Side-chain swaps in a minibinder against a CULT domain-containing protein

The target is a CULT domain-containing protein from Oceanidesulfovibrio, and the sequence used may be one domain of it. Its binding site is built from strands and neighboring loops that present aromatic, aliphatic and polar groups.

Target sequence: MTFDDQPCAHLRQLLEDADTPTAPPLDDVDYEDETETSDSGGNILRCRSCGHAITKASFRTQKGGRHCHVFCNPSGIVFEIGIFSAAPGAALTGQPSSEFTWFPEHSWRIAVCGSCLVHLGWIWSGPAGMFYGLVLNMLVEDS

Starting binder, 63 residues: MTRAVRVFLEMIRILERRNTPRSREILKEALKLYAEYLLAFNGVGDLKYIYREMRKIYRKIQQ

A model of the two together, with the target as the first chain:
């Protein structure tokens, strides 16, 4: 606990450095990753920021014939995402939207780490069901 | 991770550590605004509004 002497200085510096951009409270989605059956589904993929188990290798899948996709969002940020059928360690936040969707006929919703809340990607929902697109450089795979 | 995400998460952590009735109300505001920020980052919303609201939360954290 180290903000006592100058509790505002660190936060003020972060705000002054901030240049971009928000949504409503997180629903308490399913986050029971510690019951582990890690061997049955391949390696665990964890949040790079906090180590929380997010998904596993057996949940990798494809959309449009590819697992890995590169997109640019409206703010000009390039994301390399991987497609997963499930992400039990992620939590969903914000309203669903179809605006600027990368996958035709799918709406998206923000996905964050269920533990530390860092942005990890999106869930996409459409006629054939749903899938996650997770930012690959925000995940670390157990070896 | 953008600088704005780092600021939001730091404010959230501070508010969680305080864990008073007042800080829990501010935390609800911060979490809602964080989700709005992530939507605006994806083109849905108004970034100028989000940054103004971030500053208001920052001031509330100081009180």
């Amino acid at each position: 606990m180290t903000f006592d002497d100058q509790p505002c200085a660190h936060l003020r510096q972060l705000l002054e450095d901030a240049d971009t951009p928000t949504a409503p409270p997180l629903d308490d989605v399913d986050y029971e990753d510690e019951t582990e059956t890690s061997d049955s589904g391949g390696n665990i993929l964890r949040c790079r920021s906090c180590g929380h188990a997010i998904t596993k290798a057996s949940f990798r899948t494809q959309k449009g014939g590819r697992h890995c996709h590169v997109f640019c969002n409206p703010s000009g940020i390039v994301f390399e995402i991987g497609i997963f059928s499930a992400a039990p360690g992620a939590a969903l936040t914000g309203q669903p939207s179809s605006e600027f969707t990368w996958f035709p006929e799918h709406s998206w919703r923000i996905a964050v780490c269920g533990s530390c809340l860092v942005h990890l990607g999106w869930i996409w929902s459409g006629p054939a069901g749903m899938f996650y697109g997770l930012v690959l450089n925000m995940l670390v795979e157990d070896s | 991770m953008t600088r704005a995400v780092r600021v939001f998460l730091e404010m959230i952590r501070i508010l969680e550590r305080r864990n008073t009735p007042r800080s829990r109300e501010i935390l609800k505001e911060a979490l809602k605004l964080y989700a709005e920020y992530l939507l605006a980052f994806n083109g849905v919303g108004d970034l100028k509004y989000i940054y103004r609201e971030m500053r208001k939360i920052y001031r509330k954290i100081q009180q």

The binder is helical. Its Met1, followed by Leu9 and Ile12 in helix 1, lies against the target loop bearing Leu117 and Val118. Helix 2 meets the site from Tyr34 to Asn42, and the next loop adds Val44. Each step makes one or more swaps in the best design so far, called the template. All structures and outcomes here are computed, and none is measured.

Step 1. It seems that p.Val5Glu/p.Leu39Asn, placed in the starting design, is favorable to predicted binding. In helix 1, Val5 only grazes target Val118, whereas Glu5 hydrogen-bonds to the backbone of target His119. In helix 2, Asn39 keeps the leucine's contact with target Trp108 and adds a hydrogen bond to the backbone of target Gln95. Both polar side chains thus find partners that their hydrocarbon predecessors cannot use. The binder also shifts on the target, and neither swap can be credited alone. Both enter the template.

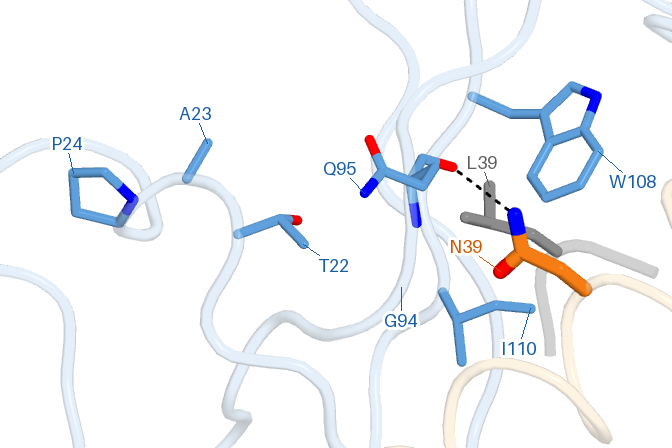
The p.Leu39Asn swap near target Gly94, Gln95 and Trp108, with the old side chain gray, the new one orange and target residues blue. In every panel, a dashed line is a polar contact in that particular model; the text goes by what most predictions agree on, which may be fewer bonds.

Step 2. The pair p.Leu15Ala/p.Lys48Glu is predicted to be favorable for binding. Position 15 in helix 1 and position 48 in helix 3 make no lasting contact with the target, before or after, so contacts do not explain the gain. An indirect effect on helix packing or overall charge is possible. Both swaps are carried forward.

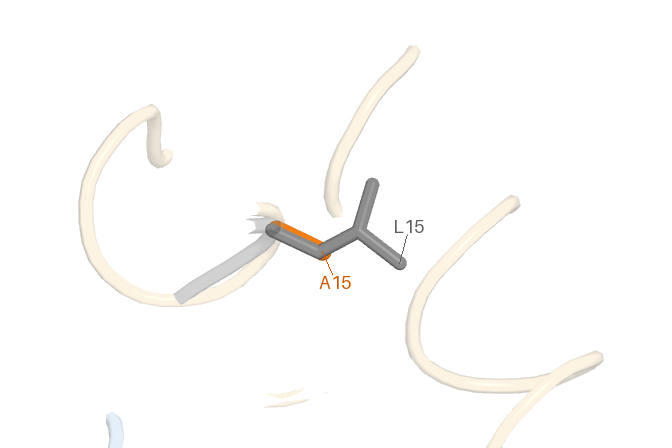
The p.Leu15Ala swap, with the old binder laid onto the new pose and no target residue near enough to draw.

Step 3. If we introduce p.Tyr34Phe, we see much looser predicted binding. Tyr34, in helix 2, rests against target Leu117 and hydrogen-bonds to its backbone. Phenylalanine retains the ring but lacks the hydroxyl, and the variant cannot be placed reliably on the target. So small a change suggests that this hydrogen bond is an anchor. The template keeps Tyr34.

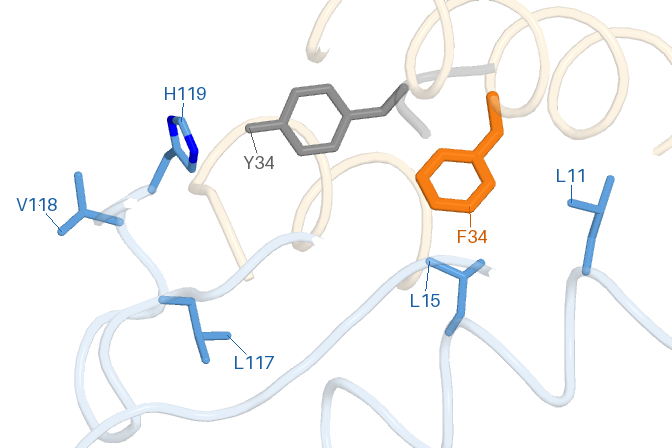
The p.Tyr34Phe swap beside target Leu117, Val118 and His119.

Step 4. In our computational screen, p.Phe41Leu is predicted to leave binding about unchanged. The backbone of Phe41, late in helix 2, hydrogen-bonds to target Asn73 and Ser75, while the residue packs against Ser75 and Ile77. Leu41 preserves those bonds and the Ile77 contact, and bonds to the backbone of Ser75. Binder Asn42 loses its hydrogen bond to target Trp122, with no evident net cost. The aromatic ring appears dispensable, but without a gain the template stands.

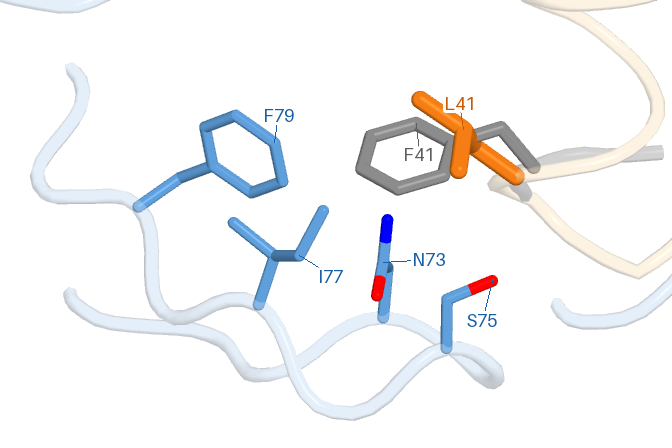
The p.Phe41Leu swap among target Asn73, Ser75, Ile77 and Phe79.

Step 5. By prediction, p.Asn42Asp likely makes the binder far looser than the template. Asn42, at the end of helix 2, sits against target Trp108 and Trp122 and hydrogen-bonds to the latter. Aspartate has nearly the same shape, yet gives no dependable model of the complex. It replaces a neutral amide, which can donate hydrogen bonds, with a negative charge that is probably costly to bury among tryptophans. The swap is dropped.

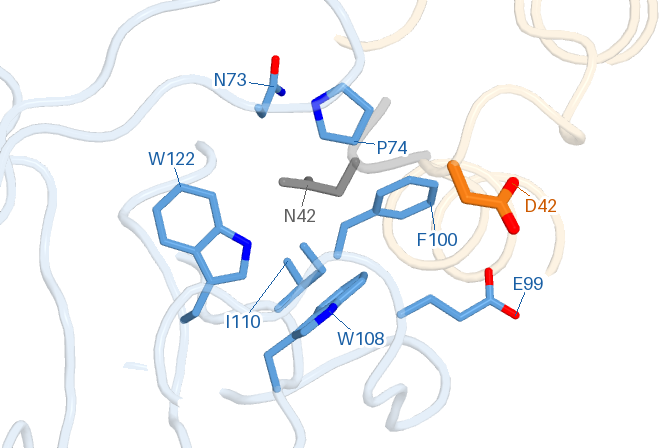
The p.Asn42Asp swap, laid onto the earlier pose, near target Asn73, Trp108 and Trp122.

Step 6. Placed in the template, p.Phe41Val seems inconsequential for predicted binding. Val41 gives up the packing against target Ser75 and Ile77, and binder Glu16 loses touch with target Pro7. The backbone hydrogen bonds from position 41 to target Asn73 and Ser75 survive. Together with the leucine variant, this suggests that the position contributes mainly through its main chain. Phe41 stays.

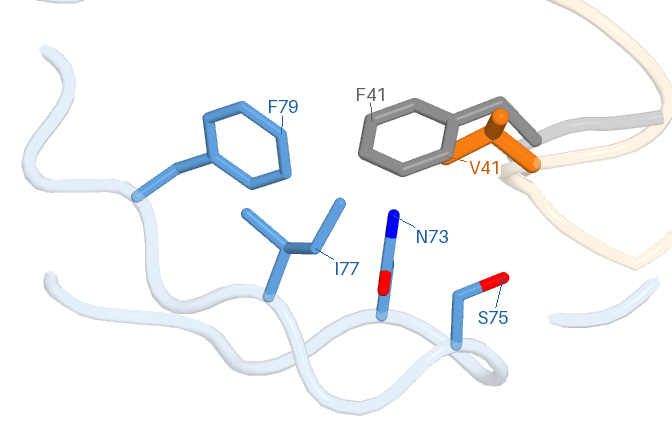
The p.Phe41Val swap beside target Asn73, Ser75 and Ile77.

Step 7. The pair p.Leu38Ile/p.Asn42Arg is predicted to be strongly unfavorable for binding. Leu38, a turn before Asn42 on helix 2, fits against target Ile110 and His119. Isoleucine moves the branch point toward the backbone, while arginine brings a long, charged side chain to target Trp108 and Trp122. No trustworthy binding arrangement emerges. Either swap could be responsible, and neither is kept.

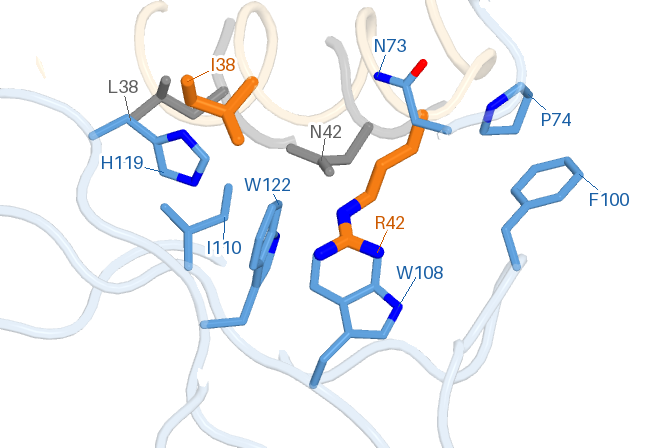
The p.Leu38Ile and p.Asn42Arg swaps near target Trp108, Ile110, His119 and Trp122.

Step 8. With p.Ala35Ile, the prediction is much looser binding. Ala35 presents just a methyl group from helix 2 to target Thr93, and with isoleucine the binder's placement becomes uncertain. The helix probably approaches the target too closely here to admit a bulky, branched side chain. The template retains alanine.

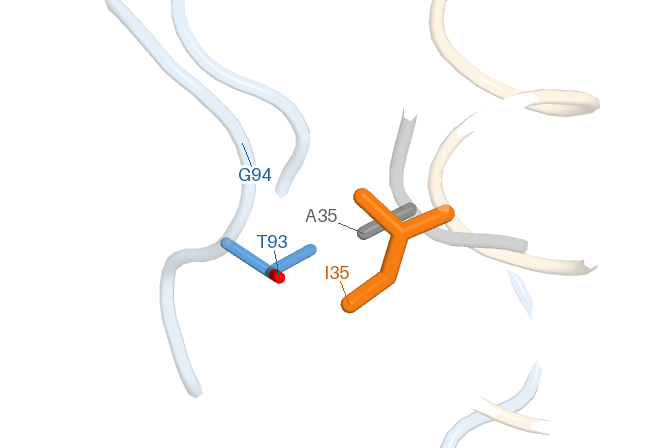
The p.Ala35Ile swap facing target Thr93 and Gly94.

Step 9. Our screen predicts that p.Glu5Met/p.Glu16Trp greatly weakens binding. Met5 touches target His119 but cannot reproduce the glutamate's hydrogen bond to its backbone. Farther along helix 1, Glu16 lies against target Pro7 and Leu11, whereas Trp16 meets His10 instead. Binder Phe41 also stops packing against target Ser75. The new hydrophobic contacts apparently fail to repay what is lost, although the two effects cannot be separated. Both glutamates stay.

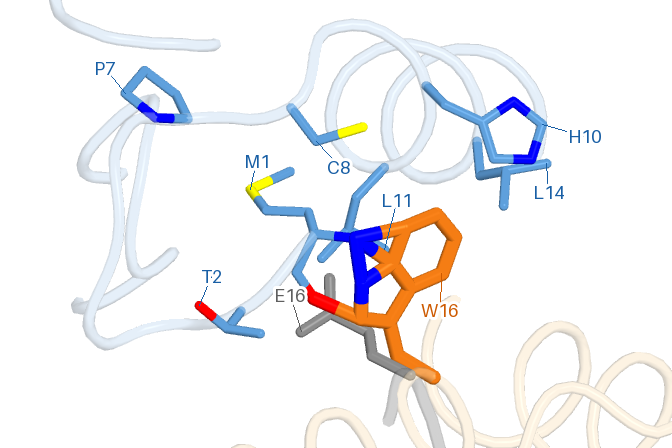
The p.Glu16Trp swap near target Pro7, His10 and Leu11.

Step 10. Relative to the template, p.Glu5Leu/p.Leu9Met is expected to give a far looser binder. Leu5 cannot make the glutamate's hydrogen bond to target His119, and flexible methionine replaces the Leu9 that nestles against target Leu117 and Val118. The complex is not modelled convincingly. Both hydrophobic replacements of Glu5 accompany large losses, which hints that its bond matters, but each comes with a second swap. The template is unchanged.

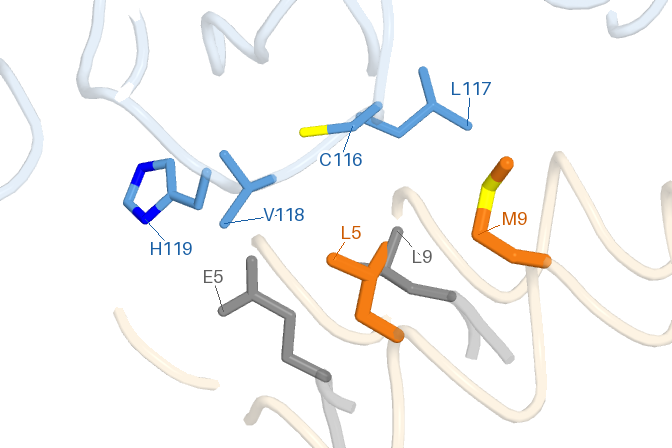
The p.Glu5Leu and p.Leu9Met swaps along target Leu117, Val118 and His119.

Step 11. It seems that p.Val44Ile is favorable to predicted binding. In the loop after helix 2, Val44 touches target Glu99 and Trp108. Ile44 packs against Glu99 and Phe100, and its backbone hydrogen-bonds to Glu99. As the binder resettles, its Asn42 trades the hydrogen bond to target Trp122 for one to Asn73 and gains contact with Ile110, while its Glu16 leaves target Pro7. The extra carbon may improve the fit against Phe100, though the gain could equally lie in the rearrangement. Ile44 joins the template.

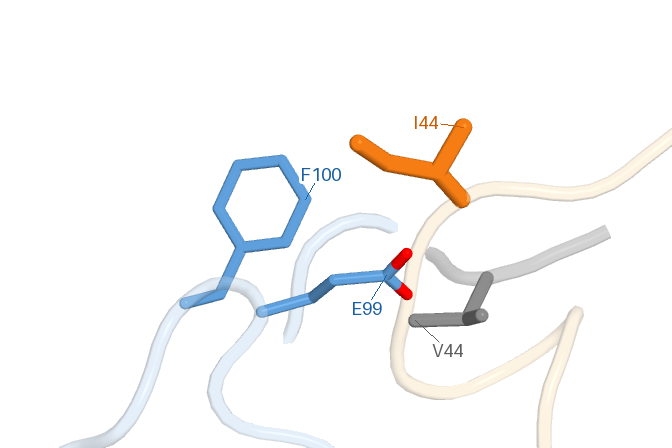
The p.Val44Ile swap beside target Glu99 and Phe100, with the old binder laid onto the new pose.

Step 12. The swap p.Asn42Gln is unfavorable for predicted binding. Gln42 keeps the hydrogen bond to target Asn73 and the packing against Trp108 and Trp122, but loses contact with Ile110. The penalty is milder than that of aspartate in the earlier template. A neutral amide therefore appears to suit this spot, with the shorter one fitting better. Asn42 remains.

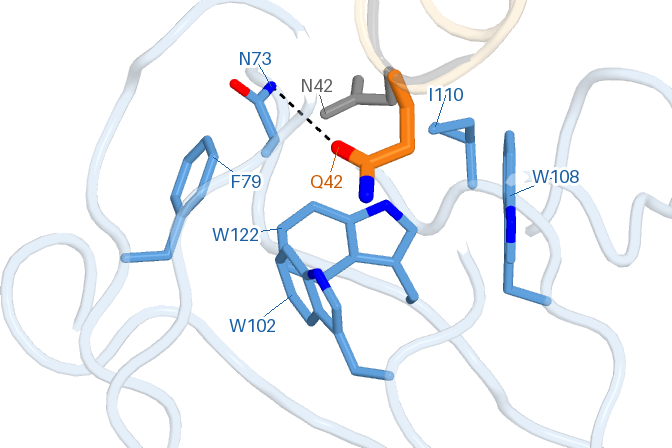
The p.Asn42Gln swap among target Asn73, Trp108, Ile110 and Trp122, with the old binder laid onto the new pose.

Step 13. If we introduce p.Leu9Met/p.Ala35Asn, predicted binding becomes much looser. The swaps alter the leucine against target Leu117 and Val118 and the alanine against target Thr93, leaving no credible docked structure. Crowding at position 35 would agree with the isoleucine result. However, Met9 also appears in the large loss of step 10, so the cause is unresolved. Both are discarded.

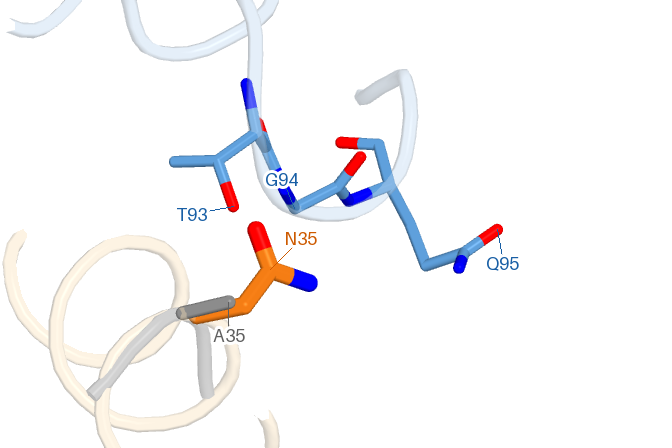
The p.Ala35Asn swap, laid onto the earlier pose, near target Thr93, Gly94 and Gln95.

Step 14. In our screen, p.Leu38Ile on its own is predicted to weaken binding sharply. Ile38 still touches target Ile110 and His119, but the binder moves. Its Leu9 loses target Val118, its Phe41 stops packing against Ser75, and its Asn39 loses the hydrogen bond to Gln95, while its Ile44 gains contact with Trp108. Branching next to the backbone probably keeps helix 2 from seating as before. This swap could also account for step 7, leaving the effect of Arg42 unknown. Leu38 stays.

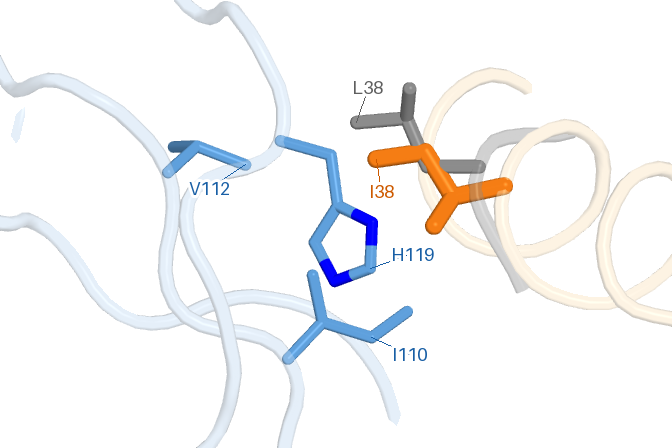
The p.Leu38Ile swap against target Ile110, Val112 and His119, with the old binder laid onto the new pose.

Step 15. The pair p.Leu31Trp/p.Ile44Tyr likely makes a far looser binder, according to the prediction. Leu31, in helix 2, only brushes target Leu117, while Ile44 fits against target Glu99 and Phe100. With large aromatic side chains at both positions, the binder finds no well-defined seat. Either ring may demand more room than is available. Neither swap is adopted.

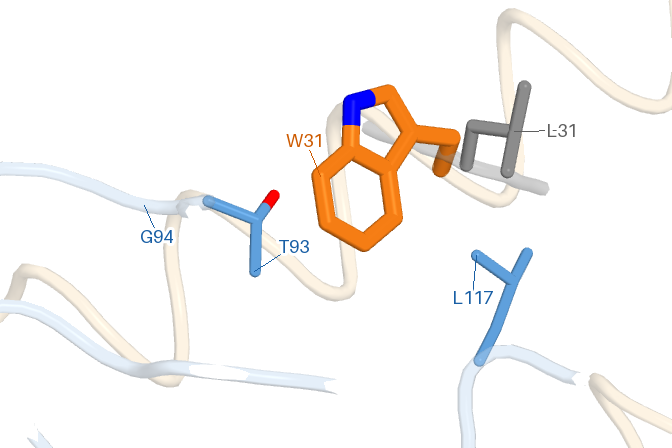
The p.Leu31Trp swap, laid onto the earlier pose, near target Thr93, Gly94 and Leu117.

Step 16. Placed in the template, p.Leu38Ala/p.Ile44Leu seems highly unfavorable to predicted binding. Alanine removes most of the side chain that meets target Ile110 and His119, and leucine reshapes the one that meets target Glu99 and Phe100. The resulting complex is too uncertain to interpret. A gap at position 38 is plausible, given its sensitivity to isoleucine, but Leu44 may contribute. The template stands.

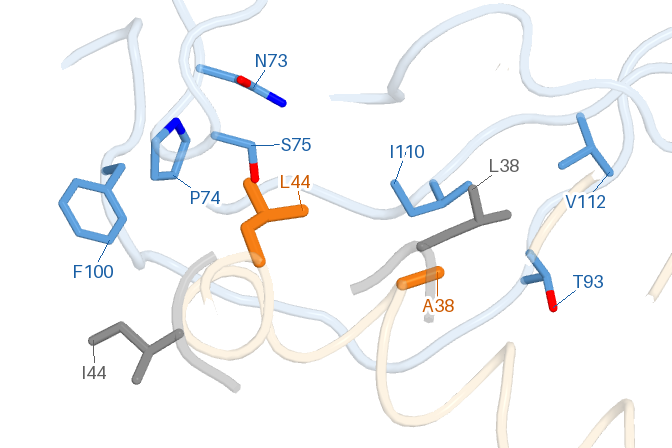
The p.Leu38Ala and p.Ile44Leu swaps, laid onto the earlier pose, near target Phe100, Ile110 and Val112.

The best design overall is that of step 11, carrying p.Val5Glu/p.Leu15Ala/p.Leu39Asn/p.Val44Ile/p.Lys48Glu. It is predicted to bind far better than the starting design, and its interface is modelled with confidence.

Final binder: MTRAERVFLEMIRIAERRNTPRSREILKEALKLYAEYLNAFNGIGDLEYIYREMRKIYRKIQQ

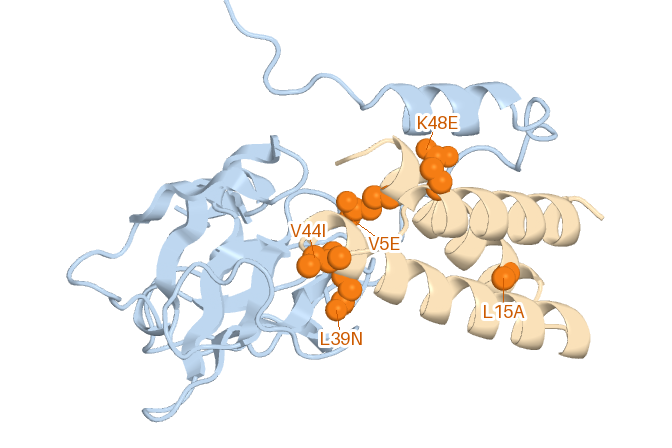
The final complex, with the target pale blue, the binder pale orange and the side chains that differ from the start as orange spheres.

For this target, the predictions favor a closely fitted helix 2. They call for binder Tyr34, with its hydroxyl at the backbone of target Leu117; a small Ala35 against Thr93; Leu38 against Ile110 and His119; and the short, neutral amide of Asn42 among Asn73, Trp108 and Trp122. Binder position 41 bonds to target Asn73 and Ser75 through its backbone and accepts phenylalanine, leucine or valine. In the binder's following loop, isoleucine is preferred to valine at position 44, beside target Glu99 and Phe100.

Support comes from binder Met1, Leu9 and Ile12 on the target's Leu117–Val118 patch, and from Glu5 and Asn39 bonding to the backbone of target His119 and Gln95, although none of these is tested alone. The predictions disfavor removing the hydroxyl at binder position 34, adding bulk at 35, branching next to the backbone at 38, and placing a negative charge or a longer amide at 42. With less certainty, they also disfavor hydrophobic replacements for Glu5, methionine at 9, and large aromatic rings at 16, 31 or 44.